# Substitutions in a minibinder against RPN8/RPN11

The target is a bacterial protein annotated as proteasome lid subunit RPN8/RPN11, possibly a single domain of it.

Target sequence: MKIKQWKIGSDVLVQTEAAFRAGAHEVFAIWSAEHVKAEVLEELQVDGCIVPTQTPGVTAEGVWVHIEGRELQRIQLDNFKAGRRSVIQLHTHPSANVRMSQLDRAWEVVRHVGALSIIVPHYCRFGLQLGADANVYEREENDWRLWSPAEARERLVIV

Starting 86-residue minibinder: MAEEIKSFEQLIEYLEDMYDAFLAWFRQKGGGTPSFPSSDRKYPRDVLEEFRSELEDYVEKNGFSDEEIKEIDKLFKKIVELVERN

A model of the two together, with the target as the first chain:
């Protein structure tokens, strides 16, 4: 499904910023919407914020987020029952570098074609500035396509 | 179509989302060893059975064609195979 414009609720941003700023570590979140199916959708109302139960992981290579598989499945079952869908995944990086890493690509939660992955710099210290300092990737059949800043400004609208 | 009723195509997308969630579960690194003190981990099979129950109830209520039911069953079987393999 091609979505021409994503209408992001201001309450969704507030909830997400609160979760992302809770500590000096990477945080993962999911944005949800009513499940609609169309070949092309003019607007999608993004009105849900899900912060999965998660633990900062410490490995030999650094810090990563661990989310229990039971929690991942609870989210999808809740979506099914409520007629909703996870449509955007988001996470923070510690610095200005918001490129999707190989680790990011290796583990993905929301990955259907047309889904978004948003990478937010500086542990979200400066807020969710969609189309500014954050990268927005769109899921294609086999990989993530990085949006230009212009595409992000046109297609992501705060309401 | 924007209401509570799931179309066949929407139901296929839910099945794909469930497959993706199980896949993420089995590919997640760092939590595979019993490094957590809690014993509250739920086996994937229990979660799969809960989803099966919800899916069966939904299919019974919504009058999908025989061809659609066969496709739903085929995709659900792929999820079962993924879970049993891991």
């Amino acid at each position: 499904m091609k979505i021409k414009q994503w209408k992001i609720g201001s309450d969704v941003l507030v909830q997400t910023e609160a979760a992302f700023r809770a500590g000096a570590h990477e945080v993962f979140a999911i944005w949800s919407a009513e499940h609609v199916k169309a070949e092309v959708l003019e607007e999608l109302q993004v009105d849900g914020c899900i912060v999965p139960t998660q633990t900062p992981g410490v490995t030999a290579e650094g810090v990563w987020v661990h989310i229990e598989g039971r929690e991942l499945q609870r989210i999808q079952l809740d979506n099914f029952k409520a007629g909703r869908r996870s449509v955007i995944q988001l996470h923070t990086h510690p610095s200005a570098n918001v490129r999707m890493s190989q680790l990011d690509r290796a583990w993905e939660v929301v990955r259907h074609v047309g889904a978004l992955s948003i990478i937010v710099p500086h542990y979200c210290r400066f807020g969710l500035q969609l189309g500014a300092d954050a990268n927005v990737y769109e899921r294609e059949e086999n990989d993530w396509r990085l949006w230009s800043p212009a595409e992000a400004r046109e297609r992501l609208v705060i309401v | 179509m924007a209401e509570e009723i799931k179309s066949f195509e929407q139901l296929i997308e839910y099945l794909e989302d469930m497959y993706d969630a199980f896949l993420a579960w089995f590919r997640q690194k760092g939590g595979g060893t019993p490094s957590f003190p809690s014993s509250d981990r739920k086996y994937p099979r229990d979660v799969l059975e809960e989803f099966r129950s919800e899916l069966e109830d939904y299919v019974e209520k919504n009058g999908f064609s025989d061809e659609e039911i066969k496709e739903i069953d085929k995709l659900f079987k792929k999820i079962v195979e993924l879970v049993e393999r891991n």

The target's site centres on a helix spanning G69 to K81, flanked by H35, K37 and R85, by H66, and by the stretch from A106 to H112. All structures and outcomes here come from computation, not from measurement.

## Trial 1: E13W, W25N

Q: In binder helix 1, E13 forms salt bridges with target K37 and R85, while W25 lies against target G69, R70 and Q73. Weaker or stronger: the binder with E13W and W25N?

A: Weaker, as modelled. W13 cannot form salt bridges, N25 reaches only target G69, and the binder shifts. Lost charge pairing or lost packing could be responsible.

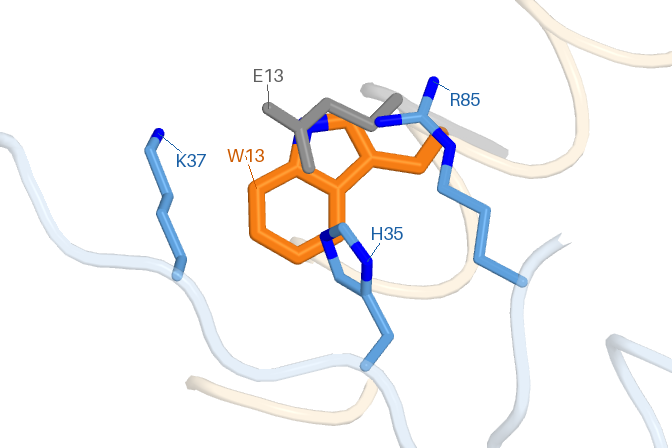
E13W beside target H35, K37 and R85, with the old side chain gray, the new one orange and target residues blue. These views use one predicted model apiece and draw its polar contacts as dashes; a bond that most other predictions lack is treated as absent in the text.

## Trial 2: K6G, A24N

Q: Binder loop residue K6 hydrogen-bonds to the backbone of target F80, and the backbone of A24, in helix 1, bonds to target W107. Do K6G and A24N give the target a stronger partner?

A: No, a weaker one is predicted. Both bonds disappear as the binder moves, and N24 meets target R111, apparently too little compensation.

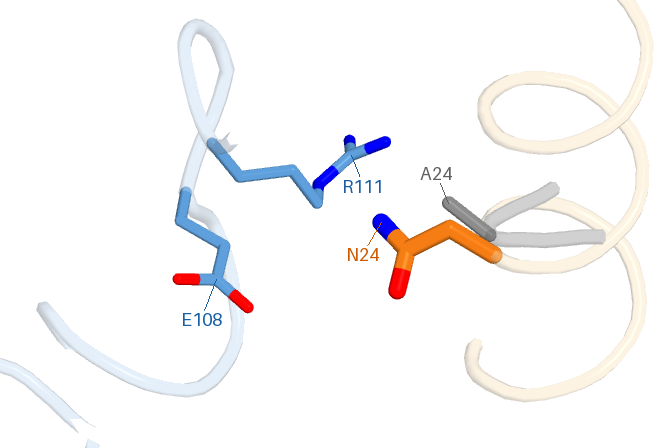
A24N near target E108 and R111, with the old binder laid onto the new pose.

## Trial 3: Q10E, A21F

Q: In helix 1, Q10 hydrogen-bonds to the backbone of target H35, and A21 grazes the target helix. Which binds more strongly, the Q10E, A21F variant or the best design so far?

A: The best design so far, by prediction. F21 reaches a largely hydrophobic target patch, but E10, lacking an amide donor, loses its hydrogen bond. That loss, or crowding by the ring, may outweigh the added packing.

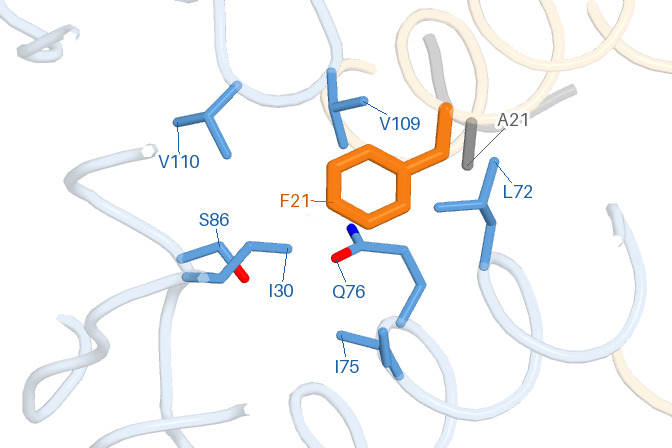
A21F among target I30, L72, I75, Q76, V109 and V110.

## Trial 4: D17E, D40N

Q: D17 in helix 1 pairs with target R85, and loop residue D40 brushes target R70. Are D17E and D40N tolerated without loss of affinity?

A: No, predicted affinity falls sharply. E17 keeps the salt bridge, N40 makes no lasting contact, and binder K6 leaves target F80. The longer acid may displace the binder, though D40N could also contribute.

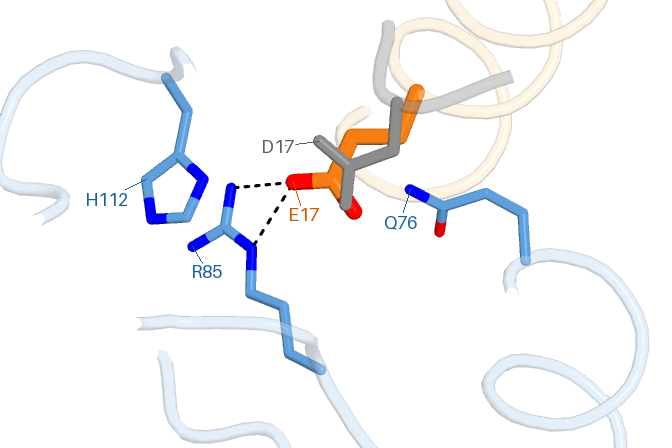
D17E near target Q76, R85 and H112.

## Trial 5: E13A, D20E

Q: E13 engages target H35, K37 and R85, while D20, further along helix 1, pairs with target R111. Is the binder weaker or stronger with E13A and D20E?

A: Much weaker, by prediction. E20 retains its salt bridge, but A13 gives up two, plus a hydrogen bond. As with E13W, leaving this basic patch without its acid probably hurts.

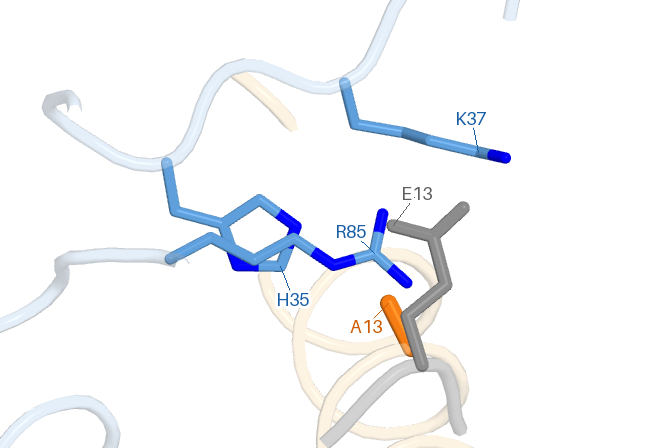
E13A beside target H35, K37 and R85.

## Trial 6: L23W, E50W, L55Y

Q: L23 in helix 1 skims target R111. In helix 2, E50 contacts target L77 and K81, and L55 skims target F80. Do L23W, E50W and L55Y make a stronger partner?

A: No, a far weaker one is expected. W23 rests on target R111, Y55 adds little, and W50 keeps target L77 but loses the K81 salt bridge. The extra bulk may fit poorly.

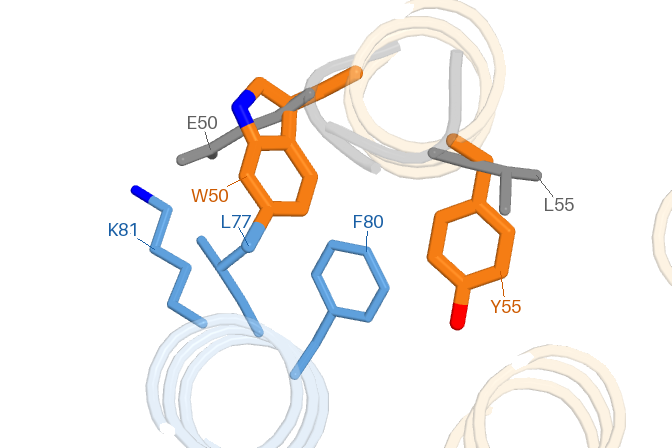
E50W and L55Y near target L77, F80 and K81.

## Trial 7: A2Q, D20E, R27A

Q: Loop residue A2 has no stable contact, D20 pairs with target R111, and R27 in helix 1 grazes target W107. How does the A2Q, D20E, R27A variant rank against the best design so far?

A: Far below it in computed binding. E20 keeps its pairing, while Q2 and A27 hold nothing. The binder shifts, losing bonds to target W107 and K81. D20E recurs from trial 5, making it a suspect, though an unproven one.

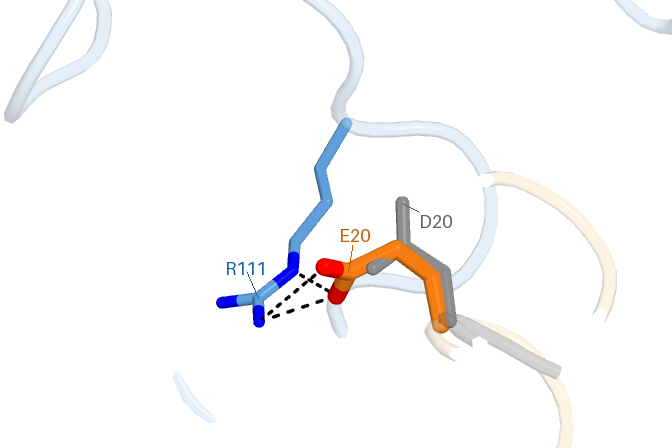
D20E beside target R111.

## Trial 8: E4K, E13D, Y14S

Q: Loop residue E4 has no stable contact, E13 pairs with target K37 and R85, and neighbouring Y14 touches target H35, N79, F80 and R84. Are E4K, E13D and Y14S tolerated?

A: Yes, and predicted affinity even improves, so all three carry forward. D13 keeps both salt bridges, S14 touches only target F80, and K4 grazes target E34. Smaller side chains may let helix 1 settle closer, since binder D17 and M18 gain contacts with the target helix.

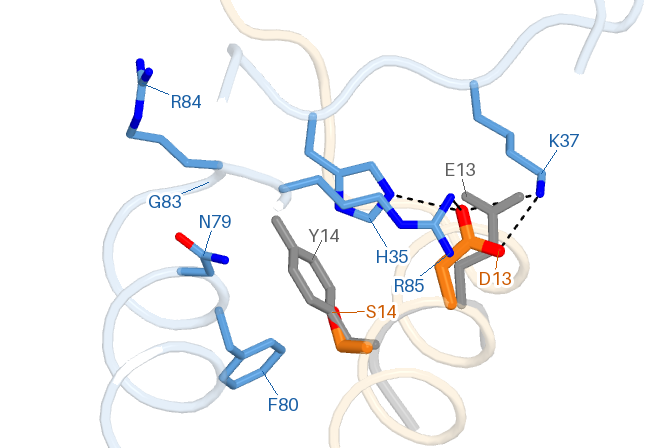
E13D and Y14S among target H35, K37, F80, R84 and R85.

## Trial 9: D20N, Y43F

Q: D20 forms a salt bridge with target R111, and loop residue Y43 leans on target R70. Weaker or stronger: the binder with D20N and Y43F?

A: Stronger, as modelled, and both carry forward. N20 touches target R111 without the salt bridge, F43 moves to target G69 and Q73, and binder E16 pairs with target R85. Removing the hydroxyl may help the ring seat, but neither substitution is tested alone.

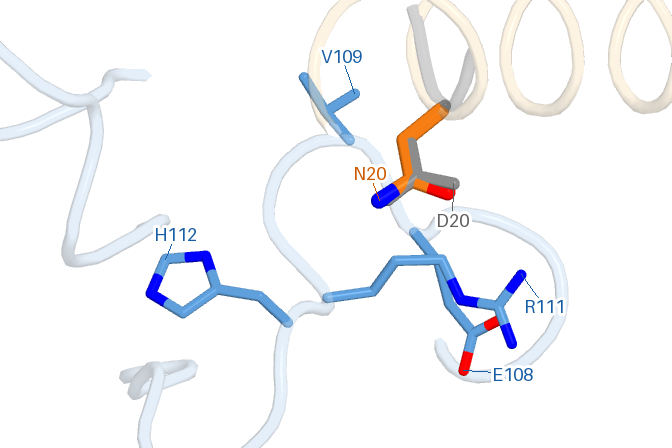
D20N near target E108, V109, R111 and H112.

## Trial 10: Q28E, S39D, P44A

Q: Q28 in helix 1 hydrogen-bonds to target H66 and the I67 backbone. In the binder loop, S39 skims target E68, and P44 sits against target G69, R70 and Q73. Do Q28E, S39D and P44A make a stronger partner?

A: No, a much weaker one is predicted. E28 keeps only target H66, and D39 and A44 lose touch. Glutamate cannot donate a hydrogen bond to backbone, and alanine lacks proline's ring, so both plausibly contribute.

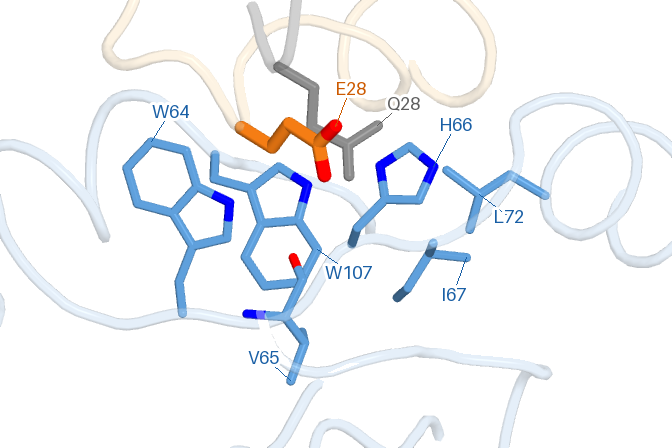
Q28E near target H66, I67 and W107.

## Trial 11: R27K, Q28E

Q: R27 now touches target A106 and pairs with target E108, while Q28 holds target H66, I67 and W107. Which binds more strongly, the R27K, Q28E variant or the best design so far?

A: The best design so far, by a wide computed margin. Both new residues only brush the target. K27 loses the salt bridge despite staying positive, suggesting that shape matters alongside charge.

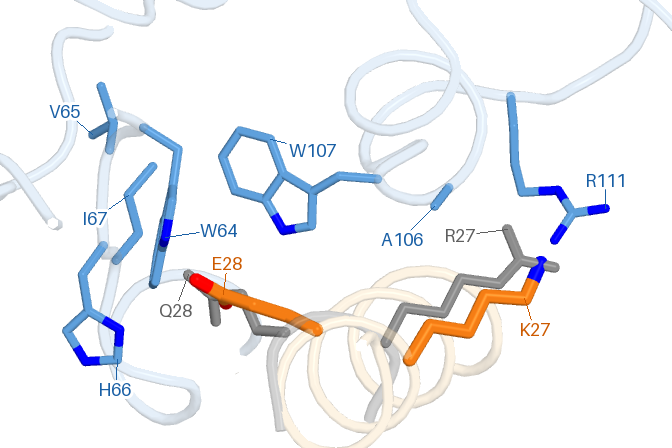
Q28E and R27K near target H66, I67, A106 and W107.

## Trial 12: Q28E, G30K, E54L

Q: Q28 bonds to target H66 and I67, nearby G30 has no stable contact, and E54 in helix 2 pairs with target K81. Are Q28E, G30K and E54L tolerated?

A: No, predicted affinity is lost. E28 touches target W64 and W107 without hydrogen bonds, K30 finds no partner, and L54 keeps its packing but no salt bridge. The missing polar links are a likely cause.

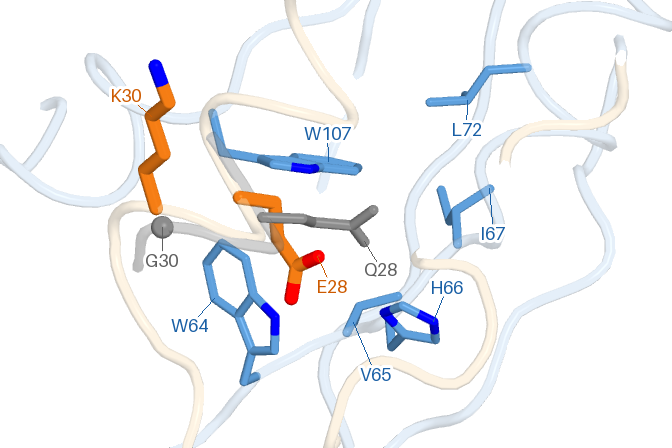
Q28E and G30K with target W64, H66, I67 and W107.

## Trial 13: A24L, P44A

Q: A24 touches target V109, and P44 rests on the target helix, its backbone bonded to target Q73. Is the binder weaker or stronger with A24L and P44A?

A: Weaker, by prediction. L24 adds target L72, but A44 disengages. The extra hydrophobic contact seems not to replace the loop's grip.

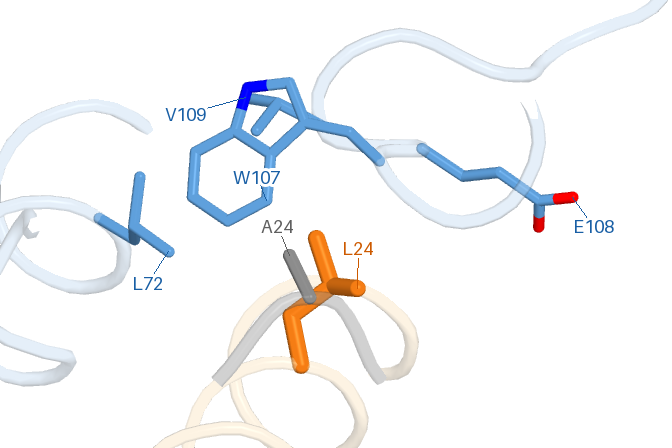
A24L among target L72, W107, E108 and V109.

## Trial 14: A24L, R27K, Y58Q

Q: A24 meets target V109, R27 pairs with target E108, and Y58 in helix 2 lies against target F80. Do A24L, R27K and Y58Q give the target a stronger partner?

A: No, a weaker one is expected. L24 adds target L72 and W107, K27 trades the salt bridge for a bond to the target's A106 backbone, and Q58 scarcely reaches target F80. Lost aromatic packing or charge pairing may be responsible, as may leucine's bulk.

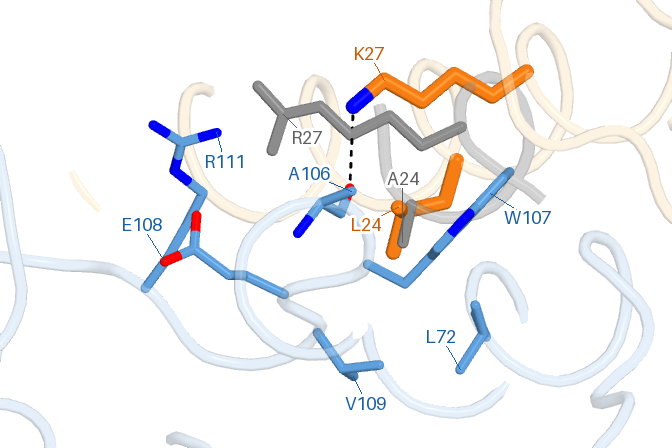
A24L and R27K near target L72, A106, W107, E108 and V109.

## Trial 15: Q28E, P44A

Q: Q28 holds target H66, I67 and W107, and P44 holds target G69, R70 and Q73. How does the Q28E, P44A variant rank against the best design so far?

A: Far below it in predicted binding. Neither new residue keeps a stable contact, suggesting two lost anchors. The pair is damaging even without trial 10's S39D.

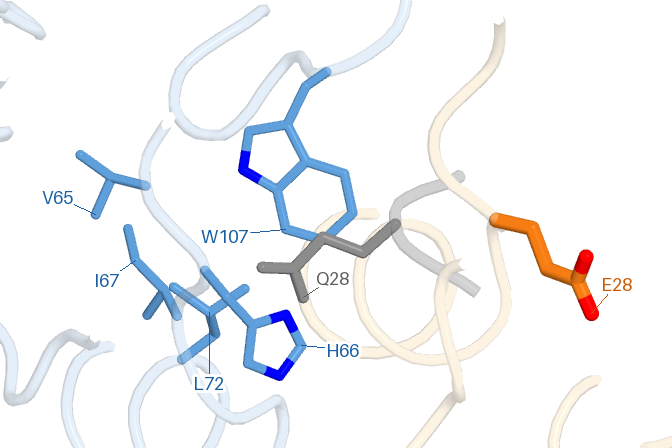
Q28E with target V65, H66, I67 and W107.

## Trial 16: Q10F, R27Y, Q28L

Q: Q10 hydrogen-bonds to target H35, R27 pairs with target E108, and Q28 bonds to target H66 and I67. Are Q10F, R27Y and Q28L tolerated?

A: No, modelled affinity drops. F10 lies against target H35, F80 and G83, Y27 against target A106, and L28 against target W107. Their polar bonds are gone, and packing apparently cannot replace them.

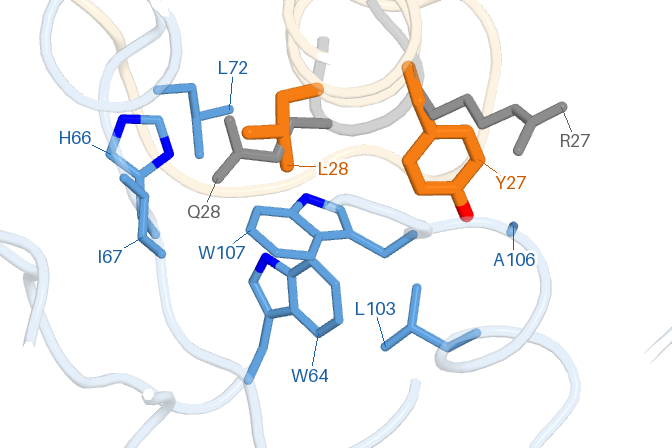
Q28L and R27Y near target H66, I67, A106 and W107.

## What this target wants

The best design overall comes from trial 9 and carries E4K, E13D, Y14S, D20N and Y43F. It is predicted to bind far better than the start, with a confidently modelled interface.

Final sequence: MAEKIKSFEQLIDSLEDMYNAFLAWFRQKGGGTPSFPSSDRKFPRDVLEEFRSELEDYVEKNGFSDEEIKEIDKLFKKIVELVERN

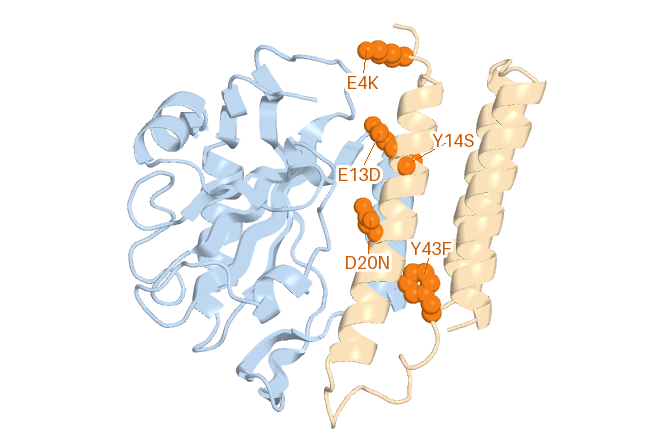
The final complex, with the target pale blue, the binder pale orange and side chains that differ from the start as orange spheres.

Because substitutions come in groups, each position's preference is an inference. In binder helix 1, the predictions favor short acids at 13 and 17 facing the target's K37 and R85 patch, small residues at 14, 21 and 24, and asparagine at 20. They also favor glutamines at 10 and 28 for bonding to target backbone, and arginine at 27 for target E108.

In the binder loop, F43 and P44 cover the start of the target helix. In helix 2, F51, L55 and Y58 supply hydrophobic packing around target F80, while E54 pairs with target K81.

The predictions disfavor combinations that remove the acid at 13, put glutamate at 17, 20 or 28, replace P44 with alanine, or trade salt bridges and hydrogen bonds for hydrophobic bulk.